A phenylalanine juts from a helix of the target, a bacterial response regulatory domain-containing protein, with leucines and charged residues nearby. The starting design is a 69-residue, three-helix minibinder modelled against this site.

Target sequence: MKLRSILLIDDNEADNFLHKLVIRDAGCTEQVVAVNGGQEALDYLRQAEEGLHSPPDLIFLDINMPGMDGWEFLEEYKKMQVARENQIVAVMLTTSPNPDDQEKAKQIPEISRYVNKPLSQLILEEIIREFFPGRC

Starting binder: SLEELREEFKEAFKELKEDPDSLEKKARYVRTFIKYAKAIGLKESLEKYKDAIKENFPDQIDDIEKILQ

In silico complex, binder last:
Amino acid sequence: MKLRSILLIDDNEADNFLHKLVIRDAGCTEQVVAVNGGQEALDYLRQAEEGLHSPPDLIFLDINMPGMDGWEFLEEYKKMQVARENQIVAVMLTTSPNPDDQEKAKQIPEISRYVNKPLSQLILEEIIREFFPGRC
Amino acid sequence: SLEELREEFKEAFKELKEDPDSLEKKARYVRTFIKYAKAIGLKESLEKYKDAIKENFPDQIDDIEKILQ
């Protein structure tokens, strides 16, 4: 009963490297995919709408990315058919530079949880237990 | 702190990308990776992570594995 895939949306290669290890070590998903920005994430999700691959079950989204940031990504994401037709859990995974960002995230219905980096094994297990009970 | 470990690893990762033949930067990458990985709950045996390391440092993996041993 593994998740089909987890999508990491983050421009930082070192963060993506470590978070992929945490996710793979947990054994909770068949696939983990990392994209390096908001536009690449939209393109990836559009491919899922076109049937080229499964949509993710869980998204980890960084706020501070060059080009399209995490807030701008969410504005486009909420318009997408894949977001409306699937039960995708989206978690903000970012540094803690500004408590206003945490408060803003609470008011966005597409965001299920706000988490400071790094994504640890314990935090990942909590998220899976909360949003995907009986899986993993 | 976890933030300090993350920043040290992030810098080591970047420096190795920029200067992949440096033995010093390979060693720093290994040290910071071990410390940070342990702190976030990854198992201490890094042999299991060699495929992930190879994804980012394919030409350096043999030297990195020797440093790990």

All structures here are computed, so every effect on binding is a prediction, not a measurement. Each candidate makes one or more swaps in the working design, the best binder so far, and its swaps carry forward only if it comes out ahead.

## Candidate 1: K17M

Q: Binder Lys17, in helix 1, only grazes target Glu13. With K17M, would you expect a stronger or weaker binder?

A: Much weaker, by prediction. The candidate has no reliable pose, and the lysine's faint contact does not explain so large a loss.

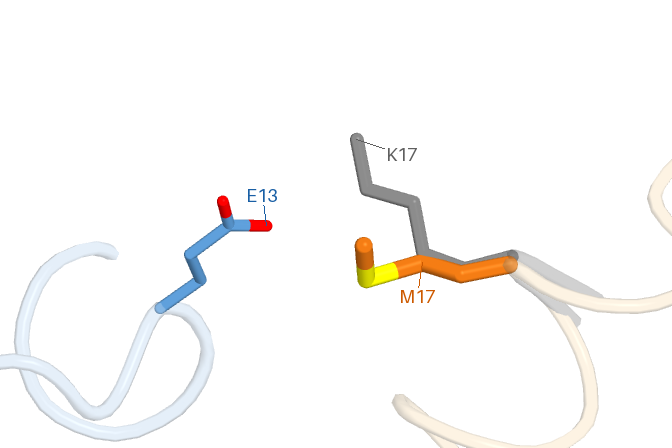
K17M beside target Glu13, with the old side chain in gray, the new one in orange and the target in blue. The close-ups each come from a single predicted structure, whose polar contacts are dashed; some don't hold up in repeat predictions, and the text doesn't count them.

## Candidate 2: F13W

Q: Binder Phe13, in helix 1, rests against target Glu13, Ala14 and Phe17. How does predicted affinity change with F13W?

A: It falls. No dependable pose emerges, perhaps because tryptophan's double ring is the wrong shape for this spot.

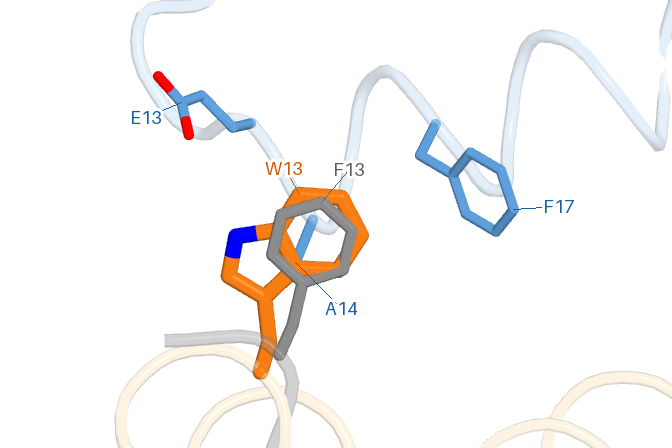
F13W with target Glu13, Ala14 and Phe17.

## Candidate 3: F9M

Q: Binder Phe9, in helix 1, covers target Ala14, Phe17 and Leu18. True or false: F9M changes predicted binding very little.

A: False; predicted binding deteriorates sharply, and the binder's placement becomes uncertain. Methionine is hydrophobic too, but its flexible chain probably cannot replace a flat, rigid ring.

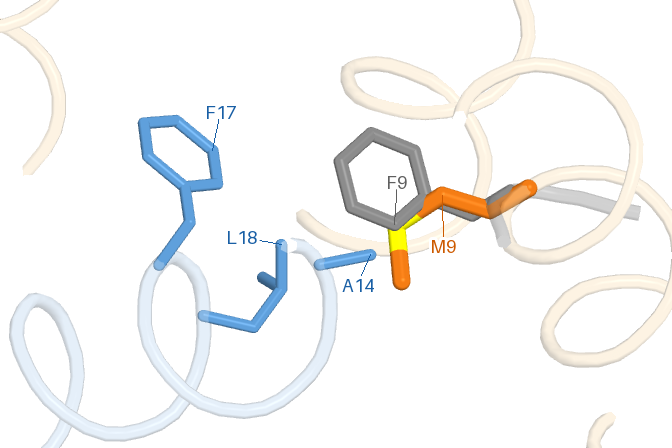
F9M laid onto the working design's pose, with target Ala14, Phe17 and Leu18.

## Candidate 4: Y49H

Q: Binder Tyr49, in helix 3, leans on target Leu21. How would Y49H change the interaction?

A: It is predicted to weaken it greatly. The new contacts cannot be read reliably, but the smaller, more polar histidine may cover a leucine poorly.

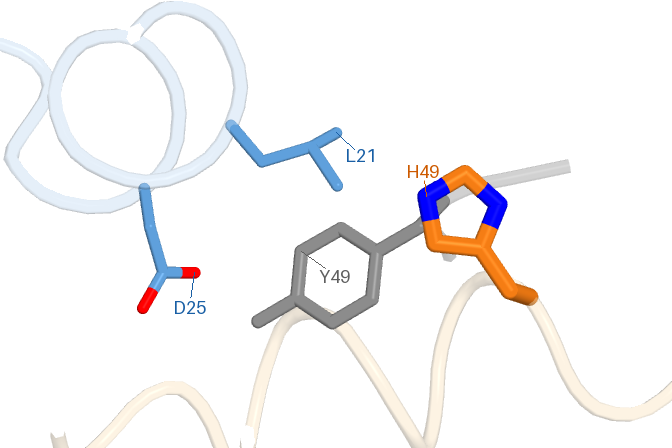
Y49H with target Leu21 and Asp25.

## Candidate 5: F9W

Q: F9W enlarges the binder ring that meets target Ala14, Phe17 and Leu18. How does it stack up against the working design?

A: Far behind in predicted binding, with no settled pose. Since methionine also fares badly, the position seems to need phenylalanine's particular size and shape.

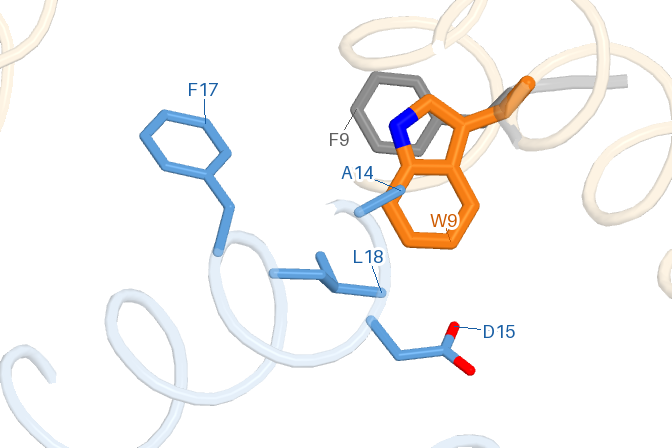
F9W with target Ala14, Asp15, Phe17 and Leu18.

## Candidate 6: F33L+N56E

Q: Binder Phe33, in helix 2, touches target Phe17, Leu18 and Leu21, while binder Asn56, in helix 3, just brushes that Phe17. Would F33L+N56E beat the working design at binding?

A: Most likely, yes, by a wide predicted margin, and it becomes the working design. Leu33 keeps only the contact with target Phe17, which binder Glu56 and Ala52 now also press against. A better fit around that ring may outweigh placing Glu56 near the like-charged target Glu13. Neither swap is tested alone, so the credit belongs to the pair.

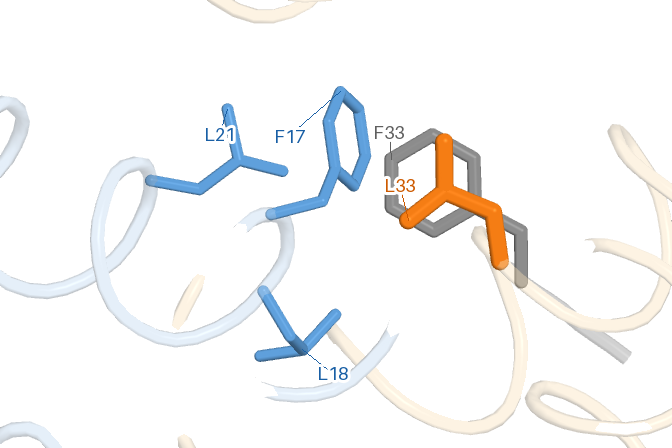
F33L with target Phe17, Leu18 and Leu21.

## Candidate 7: G41I

Q: Binder Gly41, in the loop after helix 2, scarcely reaches target Gln121. Would you call G41I a stronger or weaker binder?

A: Much weaker in the prediction, with no trustworthy pose. Glycine allows backbone turns that branched isoleucine resists, so the swap may distort the loop.

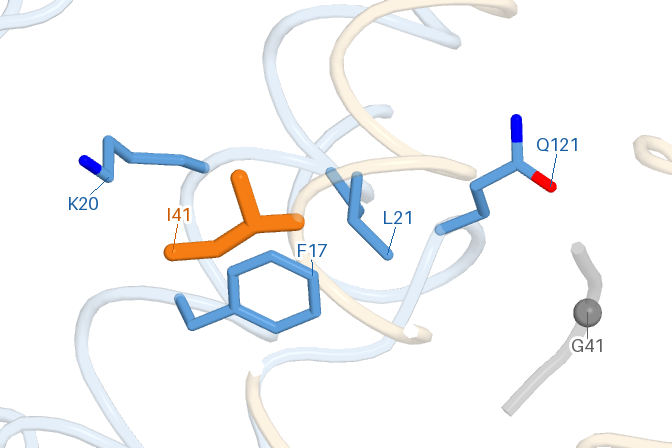
G41I laid onto the working design's pose, with target Phe17, Lys20, Leu21 and Gln121.

## Candidate 8: E44A

Q: Binder Glu44, in the same loop, has no lasting contact with the target. What happens to predicted affinity with E44A?

A: It rises, and the swap joins the working design. Ala44 settles against target Asp25, although binder Ala52 loses target Leu21 and binder Ile53 loses target Phe17. A small, neutral side chain probably lets the loop approach the aspartate more easily.

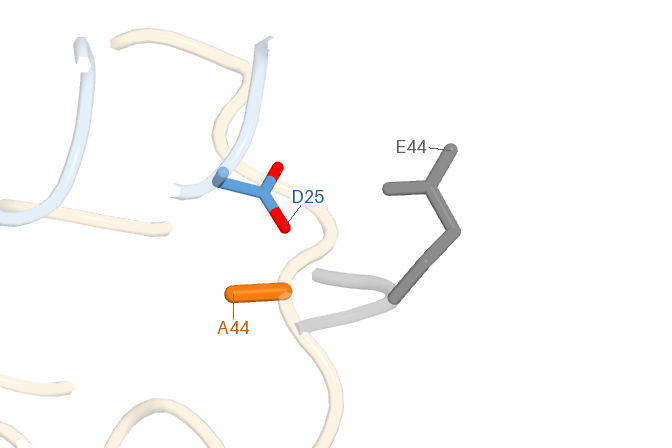
E44A with target Asp25.

## Candidate 9: L2F+F9Y

Q: In binder helix 1, Leu2 now has no consistent partner, while Phe9 meets target Ala14 and Phe17. True or false: L2F+F9Y changes predicted binding very little.

A: False; predicted binding deteriorates badly, leaving no reliable pose. Burying tyrosine's hydroxyl could be costly, which would fit the other swaps at position 9, but L2F may share the blame.

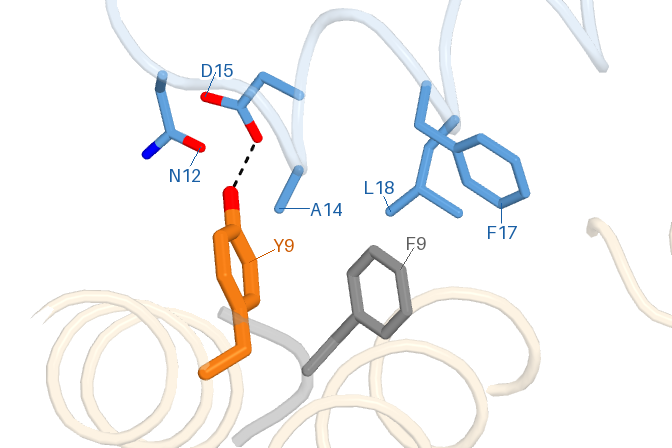
F9Y with target Asn12, Ala14, Asp15, Phe17 and Leu18.

## Candidate 10: Y29F

Q: Binder Tyr29, in helix 2, lies against target Phe17. How would Y29F change the interaction?

A: It is predicted to strengthen it, and the working design takes the swap. Phe29 keeps the contact, and binder Ile53 returns to the same target ring. Removing the hydroxyl likely suits this hydrophobic cluster.

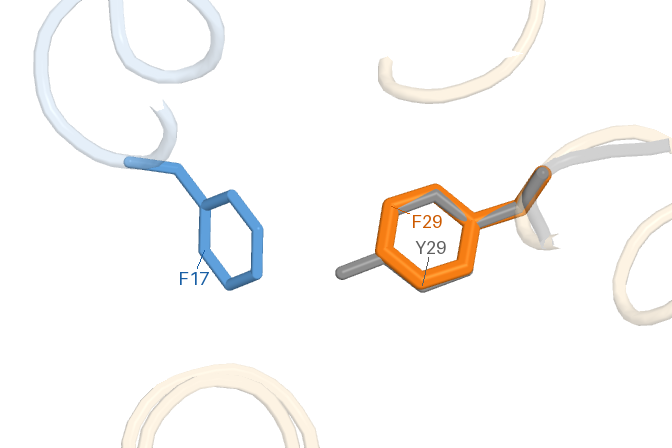
Y29F with target Phe17.

## Candidate 11: L42N+I53S

Q: Binder Leu42, in the loop, touches target Leu21, Val22 and Asp25, and binder Ile53, in helix 3, touches target Phe17. How does L42N+I53S compare with the working design?

A: Far behind it in predicted binding. Asn42 trades its packing for a hydrogen bond to target Asp25, and Ser53 hardly reaches target Phe17. Other contacts come and go, but the likeliest cause is lost hydrophobic cover, at either position or both.

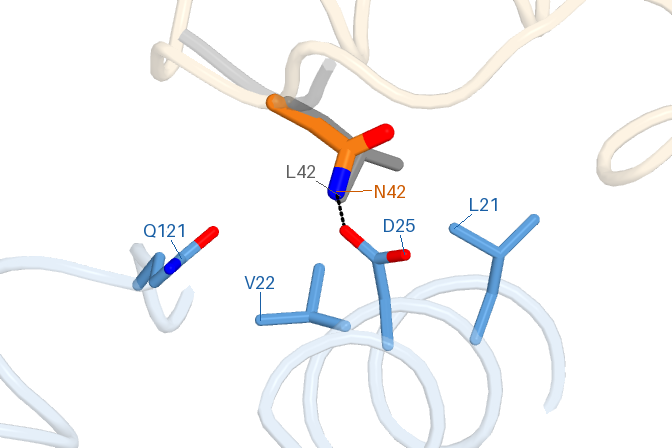
L42N with target Leu21, Val22, Asp25 and Gln121.

## Candidate 12: L33Y+I40L

Q: In binder helix 2, Leu33 meets target Phe17, and Ile40 meets target Leu18 and Pro118. Would L33Y+I40L beat the working design?

A: Probably not; it is predicted to fall far short. Tyr33 adds target Leu18 and Leu21, while Leu40 adds target Val22, Ser120 and a backbone hydrogen bond with Gln121. These gains do not explain the result. Binder Ile53 loses target Phe17, so a bulky ring at 33 may disturb that cluster, though the two swaps cannot be separated.

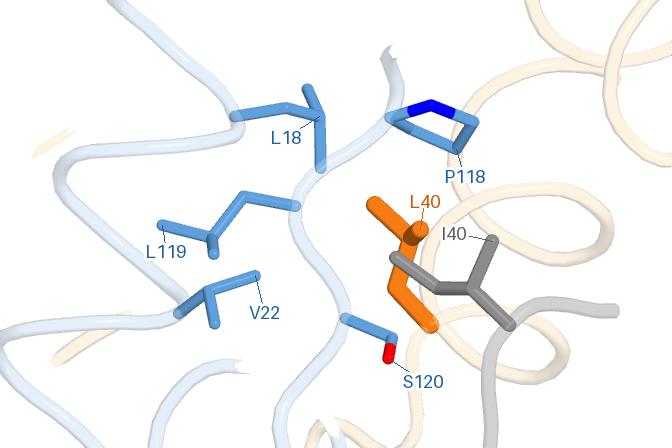
I40L with target Leu18, Val22, Pro118, Leu119 and Ser120.

## Candidate 13: K43M

Q: Binder Lys43, in the loop, only skims target Asp25. Would K43M make a stronger or weaker binder?

A: Neither; predicted binding is comparable, and Lys43 stays. Methionine is just as marginal a partner for target Asp25, suggesting this side chain contributes little.

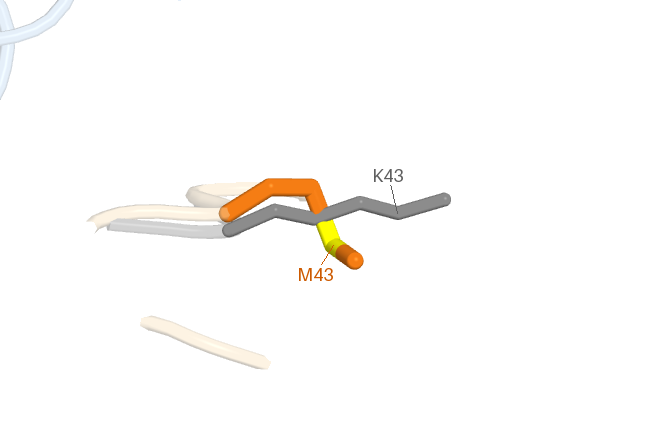
K43M, with no target residue near enough to be drawn.

## Candidate 14: A52F

Q: Binder Ala52, in helix 3, sits against target Phe17. How does predicted affinity respond to A52F?

A: It falls. Phe52 also reaches target Lys20, Leu21 and Arg24, and new salt bridges form nearby. However, binder Phe9, Leu42 and Ala44 lose target Phe17, Val22 and Asp25, respectively. The large ring may pry the binder from a better fit.

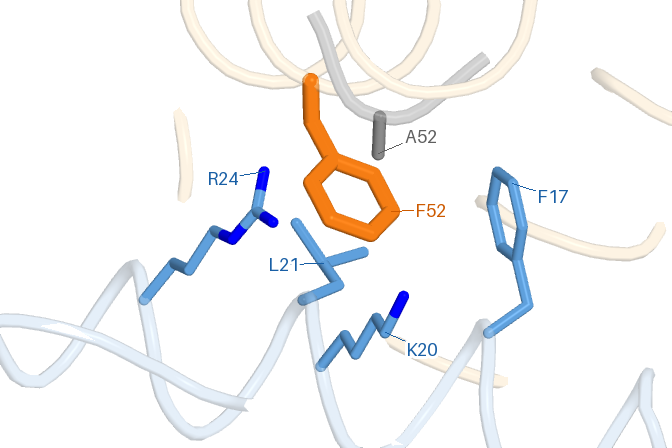
A52F with target Phe17, Lys20, Leu21 and Arg24.

## Candidate 15: A44R

Q: Binder Ala44, in the loop, rests on target Asp25. True or false: A44R changes predicted binding very little.

A: False; predicted binding deteriorates. Despite its opposite charge, arginine forms no steady contact with the aspartate. As alanine also beats glutamate, small size seems to matter more here than charge.

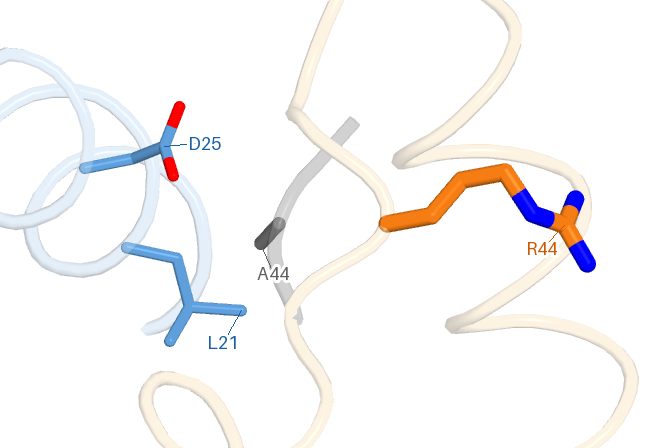
A44R with target Leu21 and Asp25.

## Candidate 16: L42D

Q: Binder Leu42 reaches from the loop to target Leu21, Val22 and Asp25. How would L42D change the interaction?

A: It is expected to weaken it. Asp42 gives up that packing and sits near the like-charged target Asp25. Repulsion may add to the cost of losing hydrophobic contact, a loss also seen with asparagine.

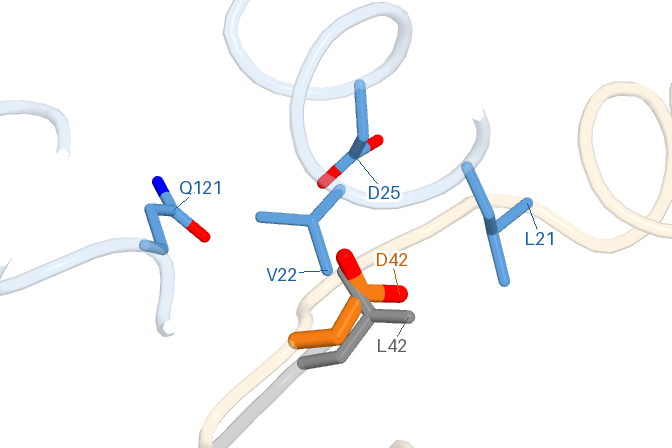
L42D with target Leu21, Val22, Asp25 and Gln121.

## Candidate 17: I53V

Q: Binder Ile53, in helix 3, borders target Phe17. How does I53V stack up against the working design?

A: Roughly level in predicted binding, so Ile53 stays. The shorter valine only grazes the ring, which suggests that close contact from this position is dispensable.

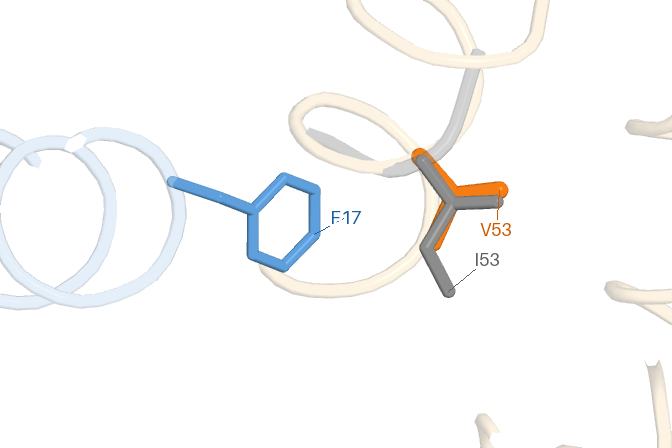
I53V with target Phe17.

## Candidate 18: E55K

Q: Binder Glu55, in helix 3, forms salt bridges with target Lys20 and Arg24. Would E55K beat the working design?

A: Probably not; they are predicted to be about even, and Glu55 stays. Lys55 loses the bridges but lies along target Arg24, while binder Ala52 regains target Leu21. The bridges may be worth little, as is common for those exposed to water, or the new packing may compensate.

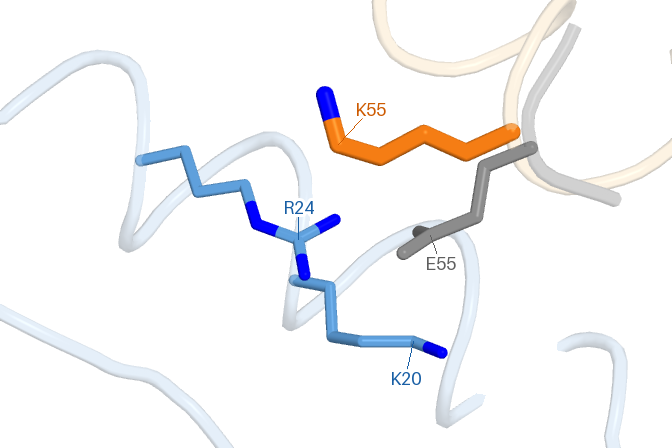
E55K with target Lys20 and Arg24.

## Candidate 19: F13L

Q: Binder Phe13, in helix 1, still touches target Glu13, Ala14 and Phe17. Would you call F13L a stronger or weaker binder?

A: Much weaker, as modelled. Leu13 keeps target Glu13 and Ala14 but misses Phe17, as does binder Ile53, and the salt bridges rearrange. With tryptophan also behind, phenylalanine appears to offer enough reach without excess bulk.

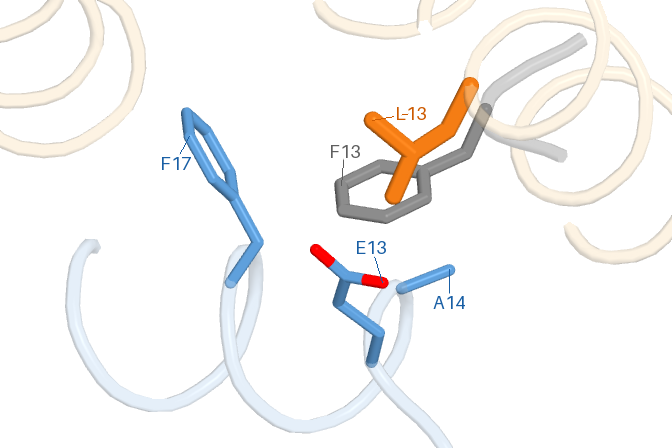
F13L with target Glu13, Ala14 and Phe17.

## What the predictions favor

The best design overall is candidate 10, which carries Y29F+F33L+E44A+N56E. It has a confidently modelled interface and is predicted to bind far better than the start.

Final binder: SLEELREEFKEAFKELKEDPDSLEKKARFVRTLIKYAKAIGLKASLEKYKDAIKEEFPDQIDDIEKILQ

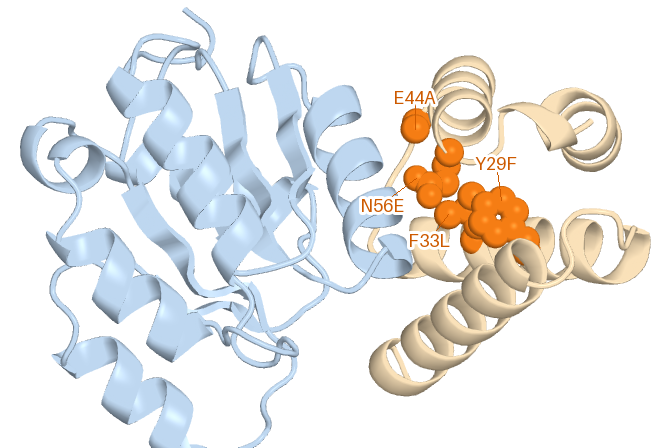
The whole final complex, with the target in pale blue, the binder in pale orange and side chains that differ from the start as orange spheres.

The predictions favor a close-fitting, mostly hydrophobic pocket around target Phe17. The binder builds it from phenylalanines at 9, 13 and 29, a small alanine at 52, isoleucine or valine at 53, and Leu33 and Glu56, which are supported only as a pair.

Beside that pocket, they favor hydrophobic cover for target Leu21 and Val22, with binder Leu42 on both and Tyr49 on the leucine. The binder's loop does best with glycine at 41 and alanine at 44. Binder Tyr36 and Ile40 cover target Leu18 and Pro118, and binder Arg6 and Lys48 pair with target Asp15 and Asp25, respectively, though none of these is tested alone. Binder positions 43 and 55 tolerate the changes of charge tried.

The predictions argue against resizing the binder's rings at 9 and 13, putting polar residues at 42 or histidine at 49, and adding bulk at 41, 44 or 52. They also favor keeping binder Lys17, for reasons its contacts leave unclear. On this target, extra contacts do not ensure better predicted binding, especially when the fit around its Phe17 suffers.